User: The target is peptidyl-tRNA hydrolase: MALKLYIAVLDEMPDFMVPTLVAHAVLAAHLQFVQDADAESYKNWLEHSFRKVVVKVNQKEFDKIAQLKCYLGHESTVLDAKKSCAVVFPISQDTIPNVLKFAKMWKPMLN

The starting antibody Fv, numbered sequentially along each chain, is: VH: EVQLVESGGGLVQPGGSLRLSCAASGYTVSGGYLHWVRQAPGKGLEWVGYNFPNLGITNYNEKFKGRFTISSDKSKNTAYLQMNSLRAEDTAVYYCSRERSKNTLLYWGQGTLVTVSS VL: DIQMTQSPSSLSASVGDRVTITCRASQAVSNFLAWYQQKPGKAPKLLIYSASTLQTGVPSRFSGSGSGTDFTLTISSLQPEDFATYYCQEGLWIPNTFGQGTKVEIK

Predicted starting complex, target first:
Amino acid sequence: MALKLYIAVLDEMPDFMVPTLVAHAVLAAHLQFVQDADAESYKNWLEHSFRKVVVKVNQKEFDKIAQLKCYLGHESTVLDAKKSCAVVFPISQDTIPNVLKFAKMWKPMLN
Amino acid sequence: EVQLVESGGGLVQPGGSLRLSCAASGYTVSGGYLHWVRQAPGKGLEWVGYNFPNLGITNYNEKFKGRFTISSDKSKNTAYLQMNSLRAEDTAVYYCSRERSKNTLLYWGQGTLVTVSS
Amino acid sequence: DIQMTQSPSSLSASVGDRVTITCRASQAVSNFLAWYQQKPGKAPKLLIYSASTLQTGVPSRFSGSGSGTDFTLTISSLQPEDFATYYCQEGLWIPNTFGQGTKVEIK
């Protein structure tokens, strides 16, 4: 099955900051993943799928996602610079962990 | 030829400290994941943690966090496991191992025995 | 933490037998699954990585299969040198977790 790159954003993050947080986190994760011991798997994702999924998660879900192979990012001006974005190393969809499988897609609050 | 040699094991009293060394040859410690794994006498394998020095990545099994510290010295091509506040249940053979990929472990040292006497 | 459960805990078999060892993960581990062989007094030796890929220098009688949560190590024709303890290990989660081991004894 195709590989996907999951980006988990903490639900406490103000909506207007999320696009920049995600852009920064994915770029930084890329610089790390191309040097990783599994860089060949990462390159396979780059060349074949390139699919990305942004999900919105609570703290308990975030802490569990942080136990996966991932890059952890933050926004220095809010949330006291705590880790608030996780970019998960590309993962196969046919055996995806439940914490990612059932995560809700990120959407801004309407108000 | 890749070779890993652990040293620094021995007998220590509960509450004591030890620093284990993992001297590497045939590859550069700072450029990959190096893992620590332990095995209590007659028991199975238990993952302690890993370090990738050039990427600044370190992860621990949470049960050891705060007591054990993984580090390295690039100039000596050597990794270290600092163990503090040792307990009888920390008695084990400690291995260092170089990752192949996906946290799977290809190159292993011979192990060094740590005995924490009660 | 992920629990890795091996079955059986031990077995006895004759030279030439087909031996099957299973490993079940409490949560999905994708193909981040390795098998190791360990003989008394020695460090573990990698047999299989990525669930099914045979490590260089390992005899072809060893094979691995499975994905997600259910994995199998097979020895197609058991040899006297295969007396050892076998471990599975997942590498997707922190902490990485080993199975409890399976001791294979030659009759």
């Amino acid at each position: 099955m195709a590989l996907k790159l999951y980006i988990a954003v903490l639900d406490e993050m103000p909506d207007f900051m999320v696009p920049t947080l995600v852009a920064h986190a994915v770029l930084a994760a890329h610089l790390q993943f191309v040097q990783d011991a599994d860089a060949e798997s990462y390159k396979n994702w780059l060349e074949h799928s390139f699919r990305k999924v942004v999900v919105k998660v609570n703290q308990k879900e975030f802490d569990k996602i942080a136990q996966l192979k991932c890059y952890l990012g933050h926004e220095s001006t809010v949330l006291d610079a705590k880790k608030s974005c996780a970019v998960v190393f590309p993962i196969s969809q046919d055996t995806i962990p439940n914490v990612l499988k059932f995560a809700k897609m990120w959407k801004p609050m309407l108000n | 030829e890749v070779q890993l040699v652990e040293s620094g094991g021995g007998l220590v009293q509960p509450g004591g400290s030890l620093r284990l060394s993992c001297a590497a040859s045939g590859y550069t410690v700072s450029g990959g994941y190096l893992h620590w794994v332990r095995q209590a006498p007659g028991k199975g394998l238990e993952w302690v943690g890993y370090n990738f020095p050039n990427l600044g990545i370190t992860n621990y099994n949470e049960k050891f966090k705060g007591r054990f510290t993984i580090s390295s010295d690039k100039s000596k091509n050597t990794a270290y496991l600092q163990m503090n506040s040792l307990r009888a249940e920390d008695t084990a053979v400690y291995y260092c191992s170089r990752e192949r990929s996906k946290n799977t472990l290809l190159y292993w040292g011979q192990g060094t025995l740590v005995t924490v006497s009660s | 933490d992920i629990q890795m459960t091996q079955s059986p805990s031990s077995l006895s078999a004759s030279v030439g037998d087909r031996v099957t060892i299973t490993c079940r993960a409490s949560q999905a581990v994708s193909n981040f699954l390795a098998w190791y062989q360990q003989k008394p007094g020695k460090a573990p030796k990698l047999l299989i990585y990525s669930a099914s890929t045979l490590q260089t220098g390992v005899p072809s009688r060893f094979s691995g299969s499975g994905s997600g949560t259910d994995f199998t190590l097979t020895i197609s024709s058991l040899q006297p040198e295969d007396f050892a303890t076998y471990y599975c290990q997942e590498g997707l989660w922190i902490p990485n977790t080993f199975g409890q081991g399976t001791k294979v004894e030659i009759k």

Model: All structures and binding effects here are computed predictions, not experimental findings.

User: Good or bad for binding: VH Lys102→Leu?

Model: Bad, by prediction, so the starting Fv remains the working design. VH Lys102, in CDR-H3, has a backbone hydrogen bond to target Asp38. The leucine variant cannot be placed reliably, leaving the cause unclear.

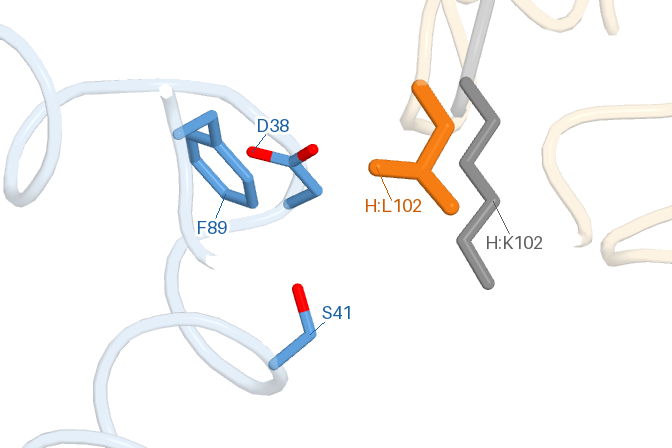
VH Lys102→Leu near target Asp38, Ser41 and Phe89, with the old side chain gray, the new one orange and the target blue. In every panel, a dashed line is a polar contact in that particular model; the text goes by what most predictions agree on, which may be fewer bonds.

User: Give me a call on VH Lys102→Ala: keep, cut, or indifferent?

Model: Cut; predicted binding worsens. The pose is again uncertain, and with it the bond to target Asp38. Since both a large and a small nonpolar replacement fare worse, lysine's charge or reach may matter.

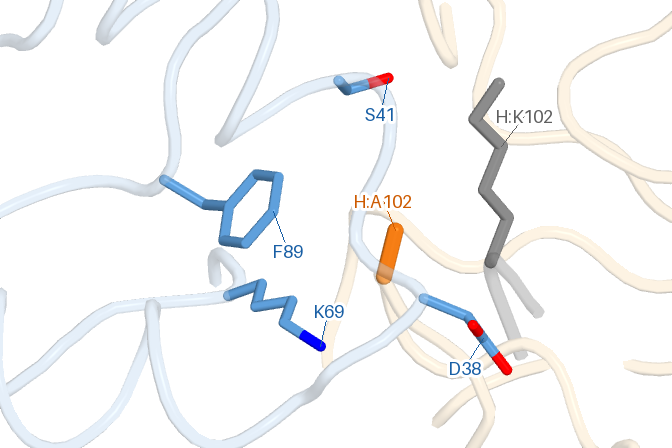
VH Lys102→Ala near target Asp38, Ser41, Lys69 and Phe89.

User: Is the interaction likely to be reinforced by VL Trp93→His with VL Ile94→Thr?

Model: No, it is predicted to be undermined, so both are dropped. In CDR-L3, Trp93 rests against target Lys64, Leu68 and Pro97, while Ile94 contacts target Gln67 and shares a backbone hydrogen bond with it. The variant has no dependable pose. Smaller, more polar side chains plausibly cover this patch less well, but neither can be blamed separately.

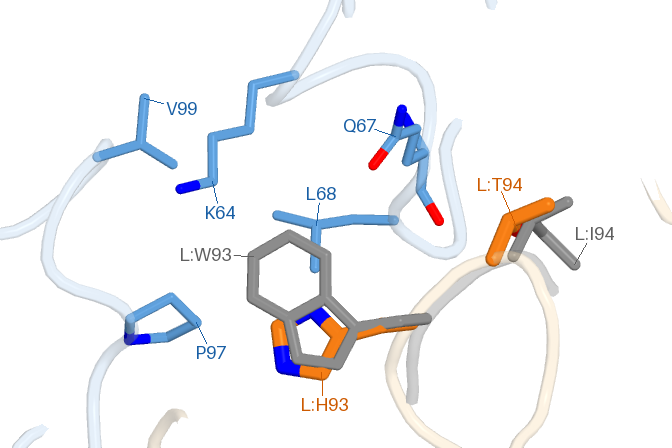
VL Trp93→His and Ile94→Thr, overlaid on the earlier pose beside target Lys64, Gln67, Leu68 and Pro97.

User: If we introduce VH Tyr33→Arg, should we expect the binder to improve?

Model: Yes, a large improvement is expected, and this becomes the working design. Tyr33, in CDR-H1, hydrogen-bonds to target Asp36 and lies against it and Ala37. Arginine instead forms a salt bridge with Asp36, though it sits near the target's similarly charged Lys69.

Elsewhere, VL Phe32 meets target Lys69, VH Glu99 meets target Ala37 while nearing acidic Asp36, and VH Leu55 leaves target Gln35. The gain may reflect the salt bridge, these wider shifts, or both.

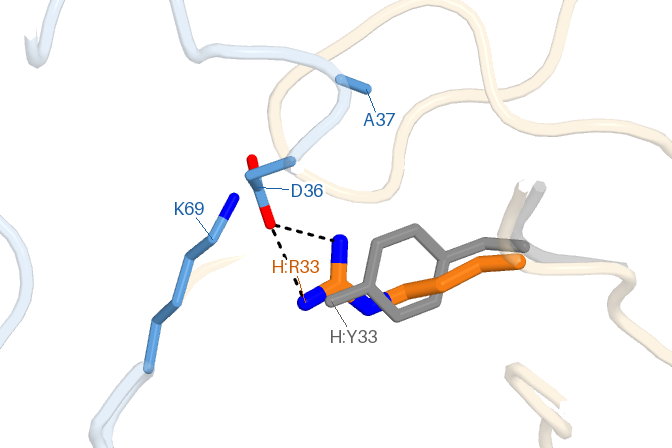
VH Tyr33→Arg near target Asp36, Ala37 and Lys69.

User: Judge the variant with VH Ser101→Asp and VL Asn31→Asp: does binding drop?

Model: No, predicted binding climbs, and both mutations carry forward. Ser101, in CDR-H3, only grazes target Ala37 and Asp38. Aspartate settles against target Ala39 and hydrogen-bonds to Ser41 and the backbone of Glu40 and Ser41, at the start of a helix, where a carboxylate is generally well suited.

Salt bridges also appear from VH Glu99 to target Lys69 and VH Arg100 to target Glu40. VH Glu99 moves off target Ala37 and Asp38, and VH Lys102 loses its bond to Asp38. VL position 31 goes from no stable contact to brushing target Thr95. VH Asp101 looks the likelier contributor, but the pairing leaves that unproven.

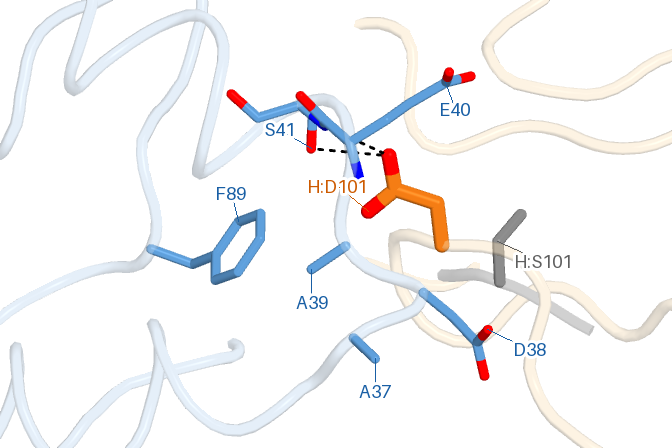
VH Ser101→Asp near target Ala39, Glu40 and Ser41.

User: Good or bad for binding: VL Leu92→Thr?

Model: Bad, by a wide predicted margin, so leucine stays. Leu92, in CDR-L3, nestles among target Leu68, Ile91 and Pro97, with a backbone hydrogen bond to Lys69. The threonine variant yields no trustworthy placement; its side chain is probably too short and polar for this hydrophobic patch.

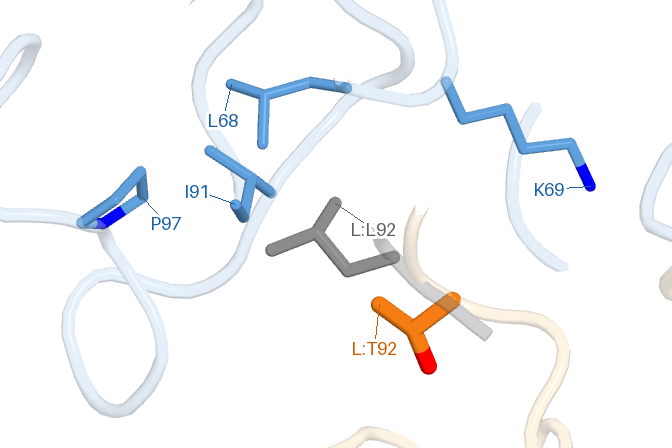
VL Leu92→Thr near target Leu68, Lys69, Ile91 and Pro97.

User: Give me a call on VH Lys102→Leu in the current working design: keep, cut, or indifferent?

Model: Cut; modelled binding worsens sharply. Lysine now only skims target Ser41, Lys69 and Phe89, yet leucine again leaves the pose unresolved. Such light contacts do not explain so large a loss.

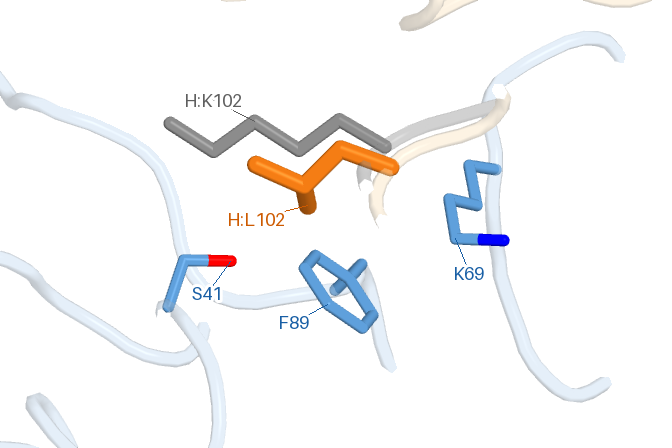
VH Lys102→Leu, overlaid on the earlier pose beside target Ser41, Lys69 and Phe89.

User: Is the interaction likely to be reinforced by VH Gly31→Val with VL Leu92→Met?

Model: No, it is predicted to be badly undermined, and neither is kept. Valine in CDR-H1 grazes target Gln35, Asp36 and Ala37 just as glycine does. VL Met92 retains target Leu68, Ile91 and the backbone bond to Lys69 but loses Pro97, while VL Ser30 comes off target Ile91. A poorer hydrophobic fit is plausible, though valine may also constrain its loop.

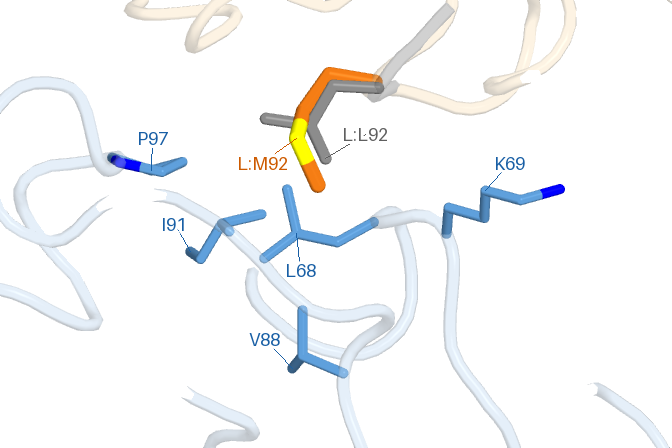
VL Leu92→Met near target Leu68, Lys69, Ile91 and Pro97.

User: If we introduce VH Arg33→Tyr, should we expect the binder to improve?

Model: Yes, improvement is expected, and tyrosine returns to the working design. It lies against target Asp36, giving up the salt bridge but removing a positive charge near target Lys69. The contacts alone don't explain the reversal. With VH Asp101 and VL Asp31 now present, the preference here appears to depend on the rest of the interface.

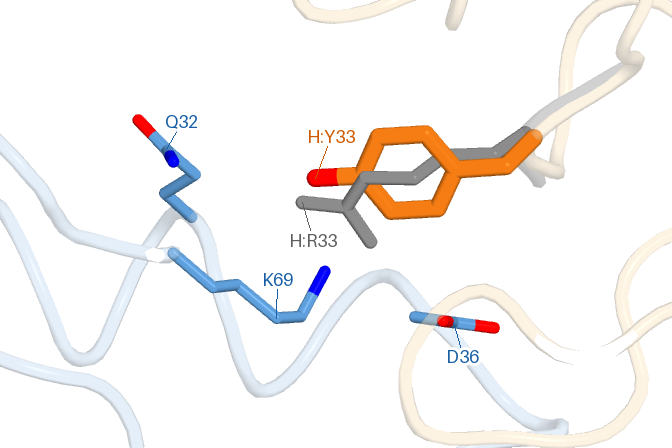
VH Arg33→Tyr near target Gln32, Asp36 and Lys69.

User: Judge the VH Gly31→Arg variant: does binding drop?

Model: No, predicted binding holds about steady, and the working design is unchanged. Arginine, like glycine, merely brushes target Gln35, so its charge finds no partner. VL Phe32 gains contact with target Ile91, without evident benefit.

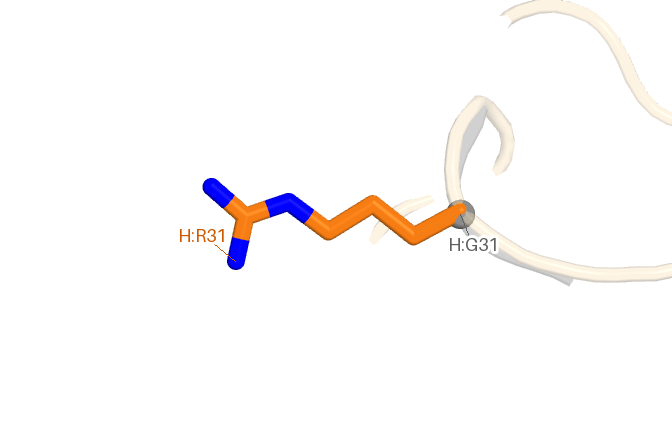
VH Gly31→Arg, with no target residue near enough to be drawn.

User: Good or bad for binding: VH Leu55→Phe?

Model: Neither good nor bad in the predictions, so leucine stays. Leu55, in CDR-H2, lies against target Gln32 and Gln35, and phenylalanine also reaches Leu31. VH Tyr33 gains a hydrogen bond to target Gln32, VH Phe52 trades target Asp36 for Gln32, and VH Asp101 nears acidic target Glu40. These changes may cancel out.

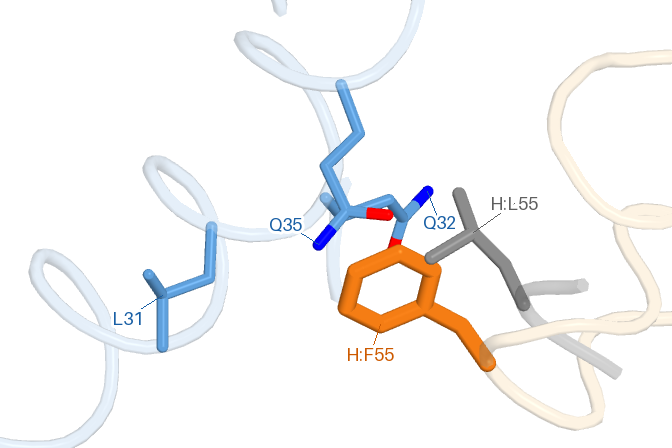
VH Leu55→Phe near target Leu31, Gln32 and Gln35.

User: Give me a call on VH Arg100→Lys with VH Asp101→Thr: keep, cut, or indifferent?

Model: Cut; computed binding worsens greatly. VH Arg100 forms a salt bridge with target Glu40, whereas lysine turns to target Asp38, making a salt bridge and a backbone hydrogen bond there. VH Arg98 loses its own bridge to Asp38, and VH Phe52 leaves target Asp36. Threonine keeps a hydrogen bond to target Ser41 but lacks aspartate's backbone bonds and Ala39 contact. Either mutation could be responsible.

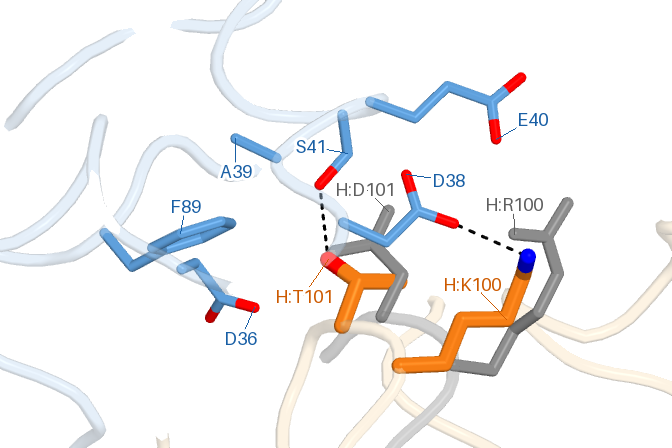
VH Arg100→Lys and Asp101→Thr near target Asp38, Ala39, Glu40 and Ser41.

User: Is the interaction likely to be reinforced by VH Val29→Phe with VH Gly31→Ser?

Model: Yes, it is predicted to be reinforced, and both CDR-H1 mutations join the working design. Where glycine only skims target Gln35, serine makes a backbone-to-backbone hydrogen bond with target Ala37. VH Asn54 gains a hydrogen bond to target Gln35, and VL Phe32 meets target Ile91. Neither residue at VH position 29 holds a steady target contact, but phenylalanine might reshape the loop, so the credit belongs to the pair.

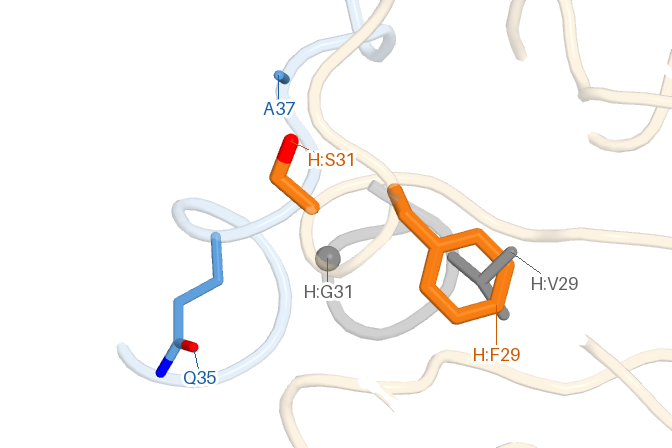
VH Val29→Phe and Gly31→Ser, shown with target Gln35 and Ala37.

User: If we introduce VH Leu55→Phe with VL Ser30→Thr, should we expect the binder to improve?

Model: No, expect a decline; neither carries forward. VH Phe55 again adds target Leu31. In CDR-L1, threonine keeps serine's contact with target Ile91 and adds Ile96, but loses the backbone hydrogen bond with Thr95. VL Ala28 gains target Thr95, Ile96 and Pro97, while VL Ser67 leaves Thr95 and VH Lys102 leaves target Phe89. The earlier neutral result for Phe55 casts suspicion on threonine, although the background differs.

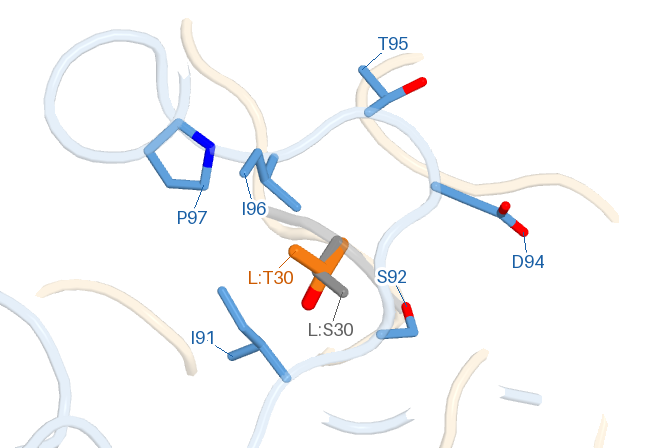
VL Ser30→Thr near target Ile91, Thr95, Ile96 and Pro97.

User: Judge the variant with VH Asp101→Ser and VH Lys102→Arg: does binding drop?

Model: Yes, predicted binding drops steeply, and both are discarded. Serine bonds to the backbone of target Asp38, abandoning aspartate's hold on Ala39, Glu40 and Ser41. Arginine hydrogen-bonds to target Ser41 but loses lysine's contact with Phe89. VH Ser31 also loses its bond to target Ala37. Losing the aspartate network is a plausible cause, though arginine may contribute.

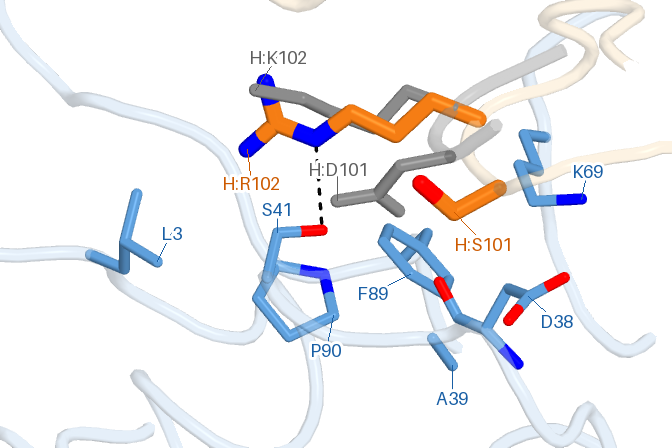
VH Asp101→Ser and Lys102→Arg near target Asp38, Ala39, Ser41 and Phe89.

User: Which design comes out best overall?

Model: The one carrying VH Val29→Phe, Gly31→Ser and Ser101→Asp with VL Asn31→Asp. It is predicted to bind far better than the start, with a confidently modelled interface.

Its sequence is: VH: EVQLVESGGGLVQPGGSLRLSCAASGYTFSSGYLHWVRQAPGKGLEWVGYNFPNLGITNYNEKFKGRFTISSDKSKNTAYLQMNSLRAEDTAVYYCSRERDKNTLLYWGQGTLVTVSS VL: DIQMTQSPSSLSASVGDRVTITCRASQAVSDFLAWYQQKPGKAPKLLIYSASTLQTGVPSRFSGSGSGTDFTLTISSLQPEDFATYYCQEGLWIPNTFGQGTKVEIK

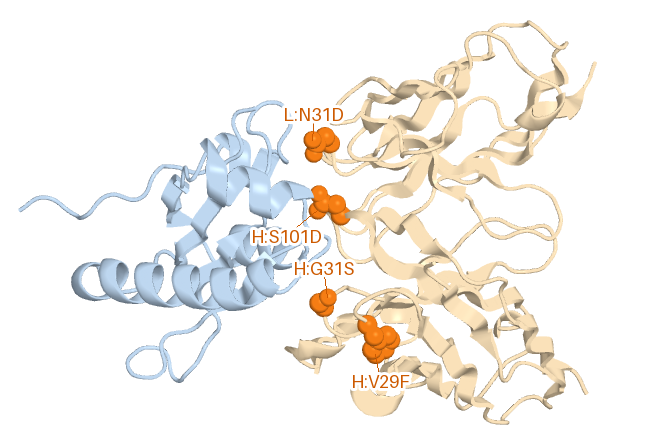
The final complex, with the target pale blue, the binder pale orange and side chains that differ from the start as orange spheres.

User: What does this target want from a binder?

Model: The predictions favor a charged CDR-H3: VH Arg98 and Arg100 paired with target Asp38 and Glu40, VH Asp101 hydrogen-bonding to target Glu40 and Ser41, and VH Lys102 beside target Ser41 and Phe89. They also favor bulky hydrophobic side chains, VL Leu92 and Trp93, on the patch around target Leu68 and Pro97.

Around these, serines at VH 31 and VL 30 supply backbone hydrogen bonds, as does VL Ile94, while VH Tyr33 and CDR-H2 cover target Gln32, Gln35 and Asp36. Tyrosine is preferred to arginine at VH 33 once both new aspartates are present.

The predictions argue against nonpolar residues at VH 102 and a short polar one at VL 92. Less directly, through paired mutations, they discourage replacing VH Asp101, VL Trp93 or VL Ser30. Extra bulk at VH 31 or 55, as arginine or phenylalanine respectively, brings no expected gain.